Mutations at the interface of a minibinder with a Devosia GreA/GreB domain protein

The starting design was a 78-residue minibinder that rested its second and third helices against a mostly helical surface of its target, a transcription elongation factor GreA/GreB C-terminal domain-containing protein from Devosia. All structures and binding effects described here were predicted by computation, and none was measured experimentally.

Target sequence: MITSARPLLSRRDHAILTGIATQGGLGSPAYFRQLLEKLQNALVLEVEAIEPELATLGSLVRYRVNGGRAREHLLCLSPQHTDRQQGLSIKSHRGLALLGMAEGQIFAAPASDPEHPEAVELEMVLFQPEADGALVRCDYDRLQRHGT

Starting binder sequence: NRKRYKRLFTEEQIQKAIKQGEELIKEAQSSPKYSEEEKAAFALLFRLAKTYLENIEDDEIIDIQQEGLLNLIKQIQQ

Here is the predicted structure of the unmutated complex.
């Protein structure tokens, strides 16, 4: 089922998506349009309103594409490439679609063909940083120029 | 080993960018150079970036918004 429900984004996630959009030129025109639509339509949540079934940045999500096999990936800004890292970047169509979905929702993610979008279904949030008290910080190498 | 967070841009640079952006967005709204979709996107993104710069205390998010604002201005000027 393709949902028309508003995305639910933490203030932090909404701010991060804004930053991606202002950089321009990321991904395809369809990605940029999807990004702007999400930013415009999202309900921005303070941390106290975030339910554990919401896919946020740093969440480990189980999802299906077009009713296919279950996939489990960590939603992140940029993939951390290790043998054990199963990351799905929110700079991809699928990652952007999943961010802000609640369990059981399905979103039509426009790929390269807007007449044949992928149906991305969020089946379960297996881990959410906000719910466990942990904050998972995604790597912003390109945007992070401060010392540590 | 102790390190302090170091902001990418000074407050003065950001305030100058905000004022410059306000002028550029106003000019873009009446310009034949941009489609209505582009005009709407510029206005939305500028408003959001400004809002976050004025209201957020998270250093990582501030850096993202500062760099984003400067890139948006650059896009409009091209």
């Amino acid at each position: 089922m393709i949902t028309s429900a508003r995305p639910l984004l933490s203030r932090r996630d909404h701010a991060i998506l804004t930053g991606i959009a202002t950089q321009g030129g990321l991904g395809s025109p369809a990605y940029f349009r999807q990004l702007l639509e999400k930013l415009q339509n999202a309900l921005v949540l303070e941390v106290e309103a975030i339910e554990p079934e919401l896919a946020t940045l740093g969440s480990l999500v189980r999802y299906r594409v077009n009713g296919g096999r279950a996939r489990e990936h960590l939603l992140c800004l940029s993939p951390q490439h290790t043998d054990r890292q199963q990351g799905l970047s929110i700079k991809s169509h699928r990652g952007l679609a999943l961010l802000g979905m609640a369990e059981g929702q399905i979103f039509a993610a426009p790929a390269s063909d807007p007449e044949h979008p992928e149906a991305v279904e969020l089946e379960m949030v297996l881990f959410q940083p906000e719910a466990d008290g942990a904050l998972v910080r995604c790597d912003y190498d390109r945007l992070q120029r401060h010392g540590t | 080993n102790r390190k302090r967070y170091k902001r990418l841009f000074t407050e003065e640079q950001i305030q100058k960018a905000i004022k410059q952006g306000e002028e550029l967005i106003k000019e873009a709204q009446s310009s034949p150079k941009y489609s209505e979709e582009e005009k709407a996107a510029f206005a939305l993104l500028f408003r959001l970036a400004k809002t976050y710069l004025e209201n957020i205390e998270d250093d990582e998010i501030i850096d993202i918004q500062q760099e984003g604002l400067l890139n948006l201005i650059k896009q409009i000027q091209q």

On binder helix 2, L44 lay against target Q40, L45 against target A21, T22 and L36, and L48 against target H14 and T18. Binder Y52 contacted target R11, H14, A15 and T18 and hydrogen-bonded to H14. On binder helix 3, I61, I64 and N71 met target R12, G19 and Q23, respectively, while binder Q65 and Q75 hydrogen-bonded to the backbones of target A15 and T22. Each trial mutated the best binder so far, called the reference, and was compared with it.

Trial 1 changed E to P at position 67, a helix 3 site with no stable target contact. The variant was predicted to bind far worse, and no reliable bound arrangement emerged. Proline lacks the amide hydrogen that helical hydrogen bonding requires, so it probably distorted an interface helix.

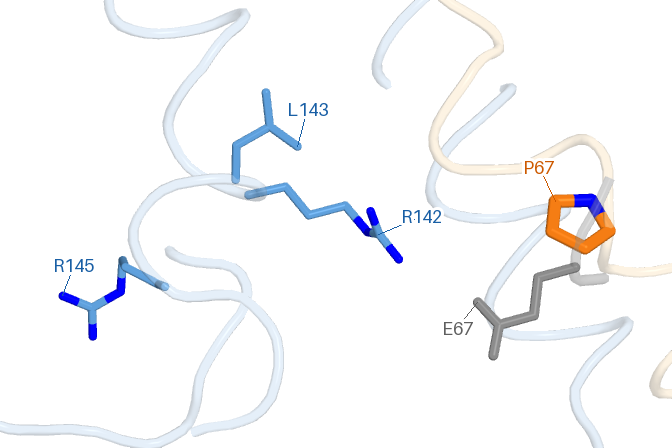
E to P at binder position 67, with the old side chain in gray, the new one in orange and target R142, L143 and R145 in blue. Only one of the repeated predictions is pictured each time, with dashes for its possible hydrogen bonds; the text counts only contacts that most of the models share.

Trial 2 combined A to R at position 49, E to Y at position 60 and N to P at position 71. Binder A49 had grazed target T18, E60 had no lasting contact, and N71 had rested on target Q23. The combination was expected to reduce affinity sharply, and the binder could not be placed with confidence. A proline in helix 3 was again a plausible cause, although its effect was not isolated.

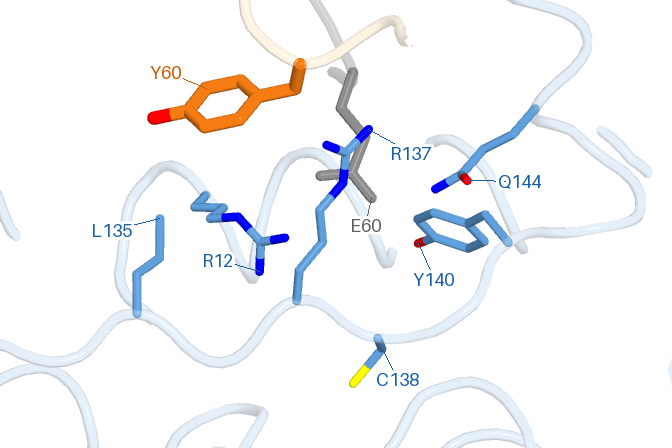
E to Y at binder position 60, with the variant overlaid on the earlier design's pose near target R12, R137, C138 and Y140.

Trial 3 changed E to W at position 60, I to Y at position 61 and E to N at position 67. Of these helix 3 residues, only I61 had a steady partner, target R12. The variant was expected to be a weaker binder. Binder W60 reached target R12 and R137, Y61 met target R12, I16, C138 and Y140, and N67 stayed free, while binder Y52 lost its contact with target R11. The added aromatic bulk may have shifted the binder's seating. The starting design remained the reference.

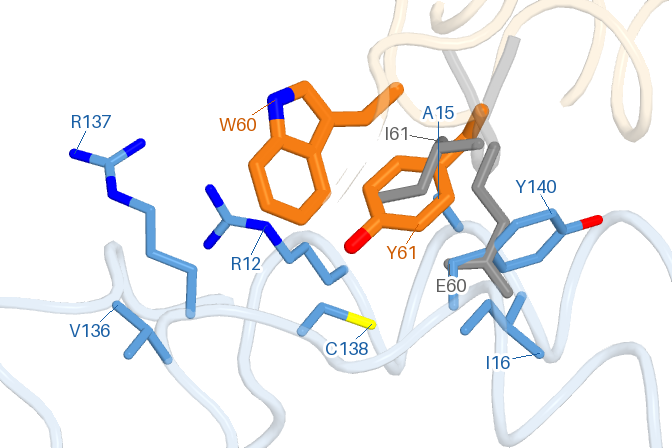
I to Y at binder position 61 and E to W at position 60, with target R12, I16, R137, C138 and Y140.

Trial 4 changed T to D at position 51, a helix 2 residue that did not steadily touch the target. The mutation was predicted to boost binding. Binder D51 made no stable contact either, and binder I64 lost its packing against target G19, so the contacts did not explain the gain. The variant carrying D51 became the reference.

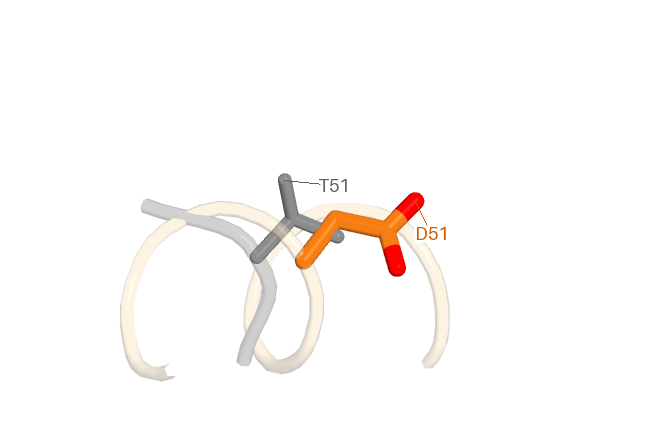
T to D at binder position 51, with no target residue near enough to draw.

Trial 5 changed D to N at position 63, on helix 3 and without a regular target partner. Predicted binding was essentially unchanged, and the mutation was not kept. Binder N63 also made no steady contact, which suggested that the charge here mattered little.

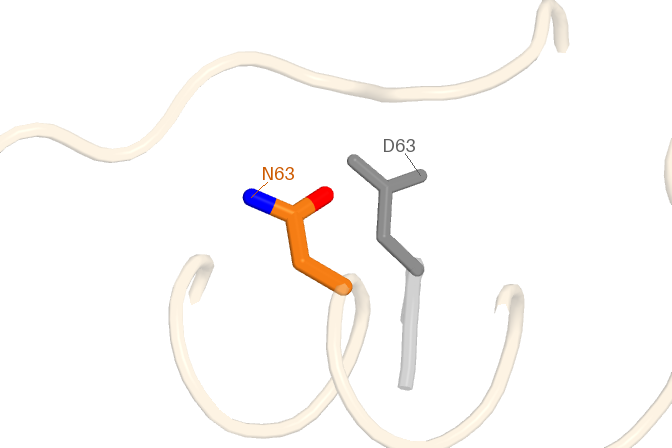
D to N at binder position 63, with no target residue in drawing range.

Trial 6 changed Y to H at position 34, A to H at position 49 and E to K at position 57. Binder Y34 and E57 were loop residues without stable contacts, and A49 on helix 2 had only brushed target T18. The set was expected to enhance affinity. Binder H49 now packed against target T18 and T22 and hydrogen-bonded to T22, while both loop positions stayed unengaged. Binder A41 gained a contact with target F32, and binder Q65 exchanged packing against target T18 for a hydrogen bond to it. Histidine plausibly filled space that alanine had left beside the two threonines, although the loop mutations may also have contributed. All three joined D51 in the new reference.

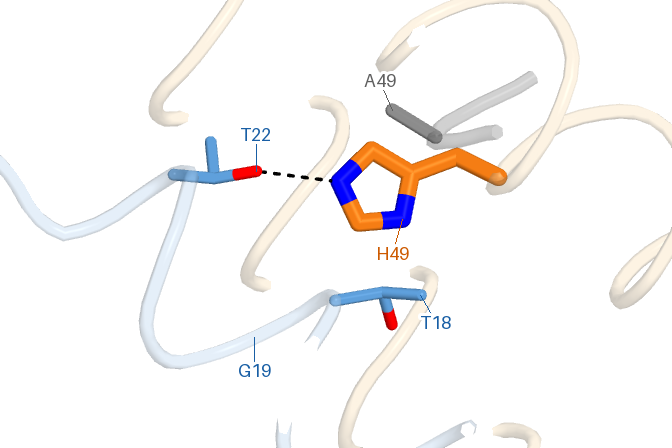
A to H at binder position 49, with target T18, G19 and T22.

Trial 7 changed E to W at position 37, where the helix 2 glutamate formed a salt bridge with target R33. The variant was predicted to bind about as well as the reference and was not adopted. Binder W37 lay against target F32 and R33, so the new packing may have offset the lost charge pair.

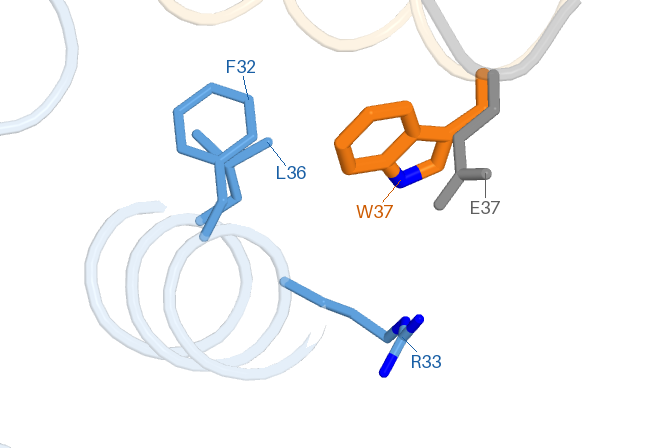
E to W at binder position 37, with target F32, R33 and L36.

Trial 8 changed T to S at position 10, a loop site with no persistent target contact. Affinity was expected to stay about level, and the reference stood. Binder S10 remained unengaged. Elsewhere, binder E60 gained packing and a backbone hydrogen bond at target C138, and binder E67 met target Y140, but these additions brought no evident benefit.

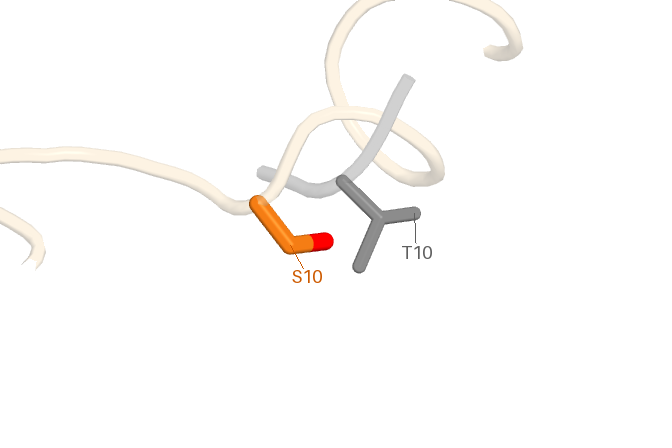
T to S at binder position 10, with no target residue close enough to show.

Trial 9 changed Y to I at position 52. In the reference, this helix 2 tyrosine lay against target R11, H14 and A15 and hydrogen-bonded to H14. The mutation was predicted to diminish binding greatly. Binder I52 contacted only target A15 and T18. The hydrogen bonds from binder H49 to target T22 and from binder Q65 to target T18 disappeared, as did the contact of binder I61 with target A15. The shorter, nonpolar side chain probably could not replace the ring's reach toward target R11 or the hydrogen bond to target H14.

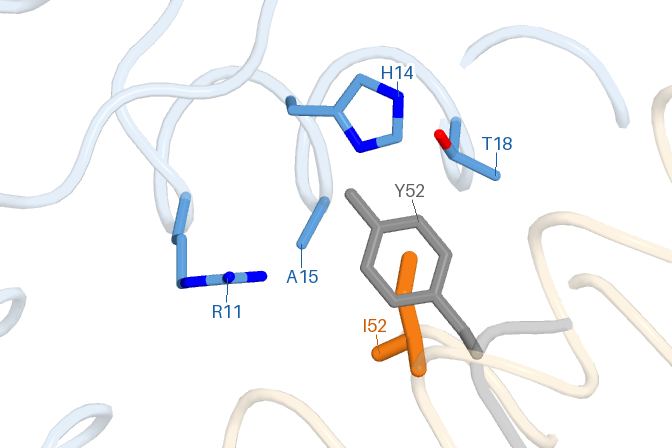
Y to I at binder position 52, with target R11, H14, A15 and T18.

Trial 10 combined Q to K at position 20, Y to S at position 52 and D to N at position 63. Binder Q20, on helix 1, and D63 had no steady contacts, whereas Y52 engaged target R11, H14 and A15. The variant was expected to be a much weaker binder. None of the new residues held a target contact, and binder H49 and Q65 lost their hydrogen bonds to the target, although Q65 gained packing against target A15 and the binder G68 backbone bonded to target T22. Loss of the tyrosine was the likeliest cause, since N63 alone had been neutral, but K20 was never tested separately.

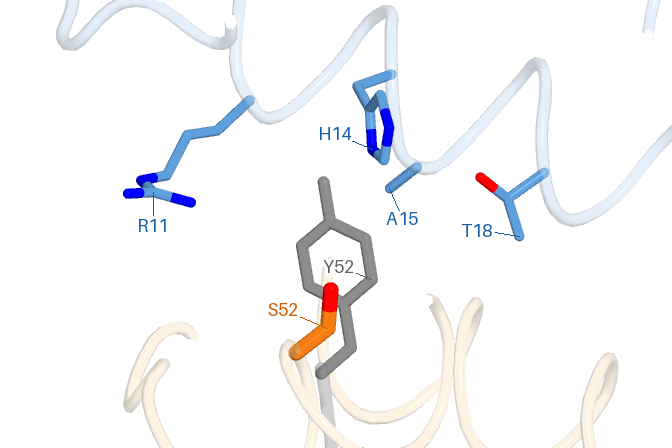
Y to S at binder position 52, with target R11, H14, A15 and T18.

Trial 11 changed Q to K at position 75, where the helix 3 glutamine hydrogen-bonded to the backbone of target T22. Little change in binding was predicted, and the glutamine was retained. Binder K75 only grazed target G24, while binder E60 packed against target C138 and bonded to its backbone. The original hydrogen bond thus appeared either dispensable or readily compensated.

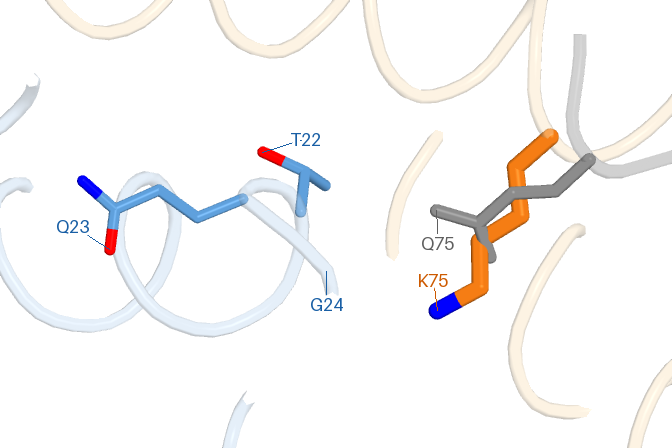
Q to K at binder position 75, with target T22, Q23 and G24.

Trial 12 changed Y to D at position 52, replacing the ring that lay against target R11, H14 and A15. The variant was predicted to bind worse. Binder D52 formed a salt bridge with target R11. Binder Q65 traded its hydrogen bond to target A15 for packing, and target T22 bonded to the binder G68 backbone instead of H49. The charge pair may explain why aspartate cost less than isoleucine, though it apparently could not make up for the tyrosine.

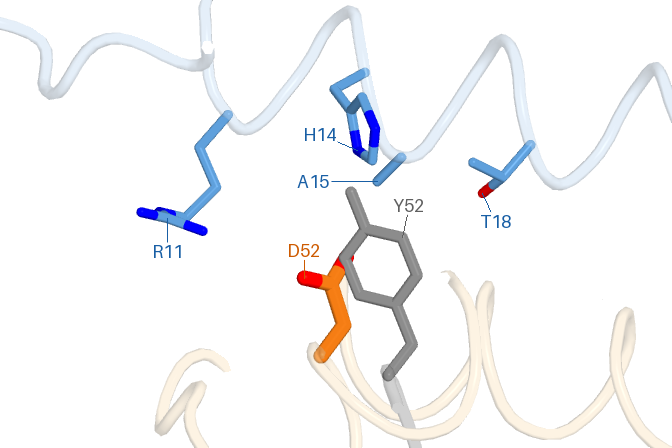
Y to D at binder position 52, with target R11, H14, A15 and T18.

Trial 13 changed Y to W at position 52, exchanging the hydrogen-bond partner of target H14 for another aromatic residue. The mutation was expected to reduce affinity severely, and no dependable bound structure was obtained. Aromatic character alone therefore seemed insufficient. The larger indole may not have fitted the site, and it lacked the tyrosine hydroxyl.

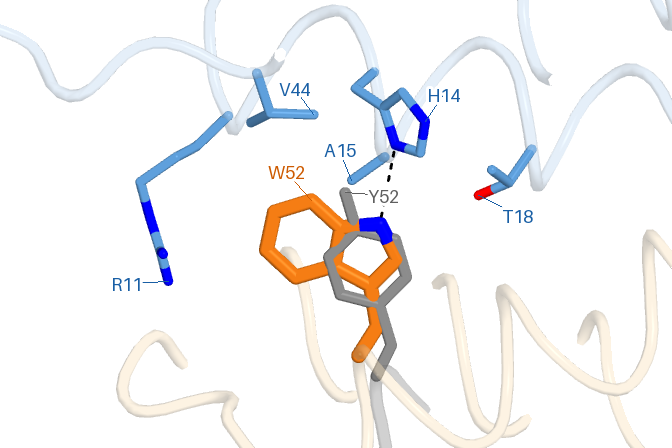
Y to W at binder position 52, with target R11, H14, A15, T18 and V44.

Trial 14 changed L to R at position 44, L to F at position 45 and Y to W at position 52. Binder L44 had touched target Q40, L45 target A21 and L36, and Y52 target R11, H14 and A15. The variant was predicted to bind far worse, and its position on the target was uncertain. Because W52 alone had produced a similar result, the two leucine mutations could not be judged.

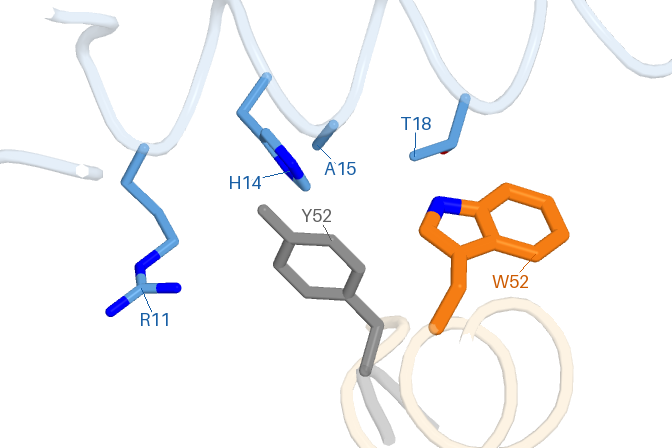
Y to W at binder position 52, with the variant overlaid on the earlier design's pose beside target R11, H14, A15 and T18.

Trial 15 changed Q to S at position 65, G to D at position 68 and Q to R at position 75, all on helix 3. Binder Q65 had hydrogen-bonded to target T18 and the A15 backbone, while binder G68 lightly touched target T22 and Q75 bonded to that residue's backbone. The mutations were predicted to diminish binding substantially and gave no trustworthy complex. A charged side chain at position 68 might have crowded target T22, but the three effects were not separated.

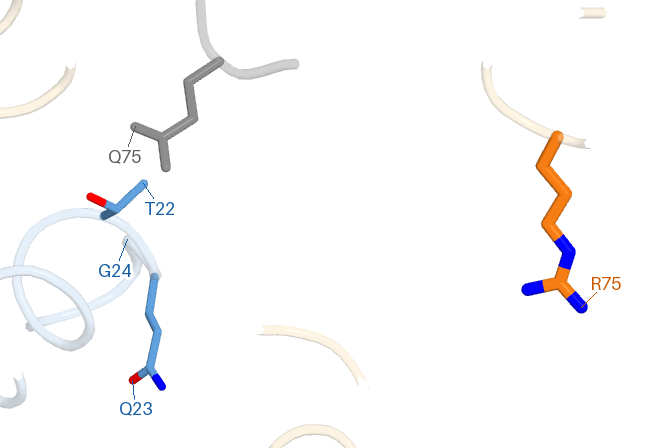
Q to R at binder position 75, with the variant overlaid on the earlier design's pose beside target T22, Q23 and G24.

Trial 16 changed L to Q at position 44, Q to H at position 65 and G to S at position 68. Binder L44 had rested on target Q40, Q65 had bonded to target A15 and T18, and G68 had skimmed target T22. The variant was expected to be a far weaker binder and could not be positioned reliably. Like trial 15, it replaced both Q65 and G68, suggesting limited room along this face of helix 3, though losing the leucine could also have mattered.

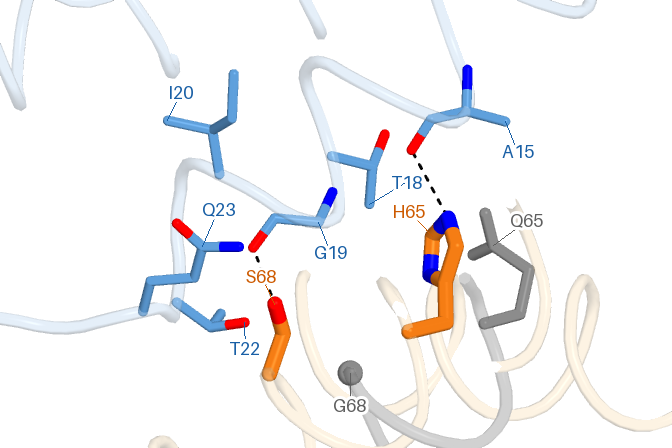
Q to H at binder position 65 and G to S at position 68, with target A15, T18, G19 and T22.

Trial 17 changed N to M at position 71, which in the reference lay against target T22. Affinity was expected to be comparable, and the mutation was not carried forward. Binder M71 made only glancing contact with target T22 and Q23, so the longer nonpolar chain apparently found little to bury against these polar residues.

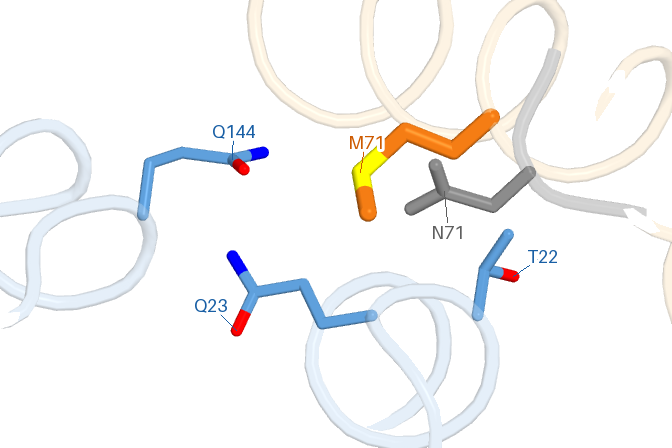
N to M at binder position 71, with target T22, Q23 and Q144.

Trial 18 changed L to S at position 48, I to D at position 56 and I to K at position 64. Binder L48 had packed against target H14, T18 and L39, the loop residue I56 had brushed target R11, and I64 had rested on target I16. The variant was predicted to bind much worse. Binder S48 kept only target T18, D56 formed a salt bridge with target R11, and K64 scarcely reached target Y140. Binder A41 shifted from target F32 to L36, I61 lost target A15, and Q65 lost its bond to target T18. The combined loss of nonpolar packing probably outweighed the new charge pair.

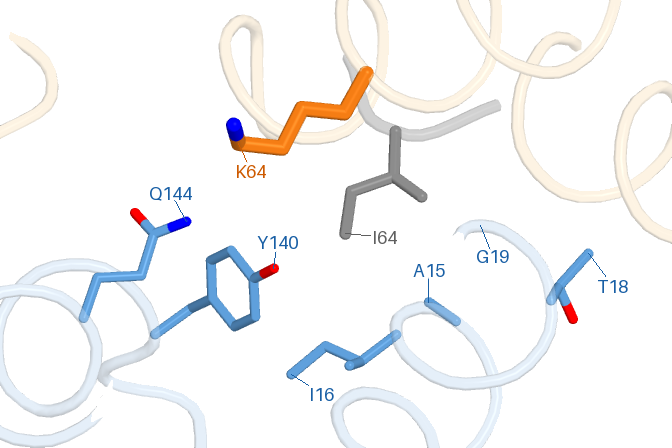
I to K at binder position 64, with target A15, I16, G19 and Y140.

Trial 19 changed Q to A at position 65, where the glutamine hydrogen-bonded to target T18 and the A15 backbone. The variant was predicted to bind about equally well, leaving the reference in place. Binder A65 had no steady contact, and the binder G68 backbone replaced H49 as the hydrogen-bond partner of target T22. The glutamine's bonds thus seemed nonessential, which added to the suspicion that replacing G68 had harmed the variants in trials 15 and 16.

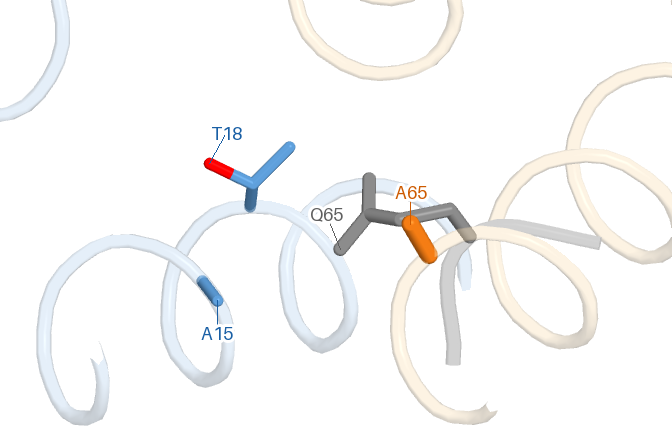
Q to A at binder position 65, with target A15 and T18.

The best design overall came from trial 6 and was predicted to bind far better than the start, with a confidently modelled interface. It carried Y to H at position 34, A to H at position 49, T to D at position 51 and E to K at position 57.

Final binder sequence: NRKRYKRLFTEEQIQKAIKQGEELIKEAQSSPKHSEEEKAAFALLFRLHKDYLENIKDDEIIDIQQEGLLNLIKQIQQ

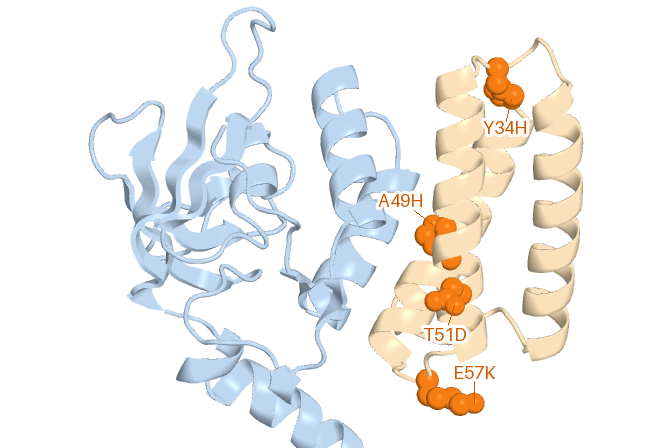
The final complex, with the target in pale blue, the binder in pale orange and the side chains that differ from the start as orange spheres.

The predictions favored a binder anchored through helix 2. The clearest preference was for tyrosine at position 52, packed against target R11, H14 and A15 and hydrogen-bonded to H14, since every replacement tried fared worse. Binder L44, L45 and L48, with I61 and I64 on helix 3, supplied nonpolar packing, although they were mutated only in combinations. The favored design also placed histidine at position 49 against target T18 and T22, introduced alongside two loop mutations, and aspartate at position 51, whose benefit remained unexplained. Binder positions 37, 65, 71 and 75 each tolerated a single substitution without gain. The predictions argued against proline in helix 3, against trading nonpolar packing for polar or charged groups and, more tentatively, against paired aromatics at positions 60 and 61 or replacing the glycine at position 68.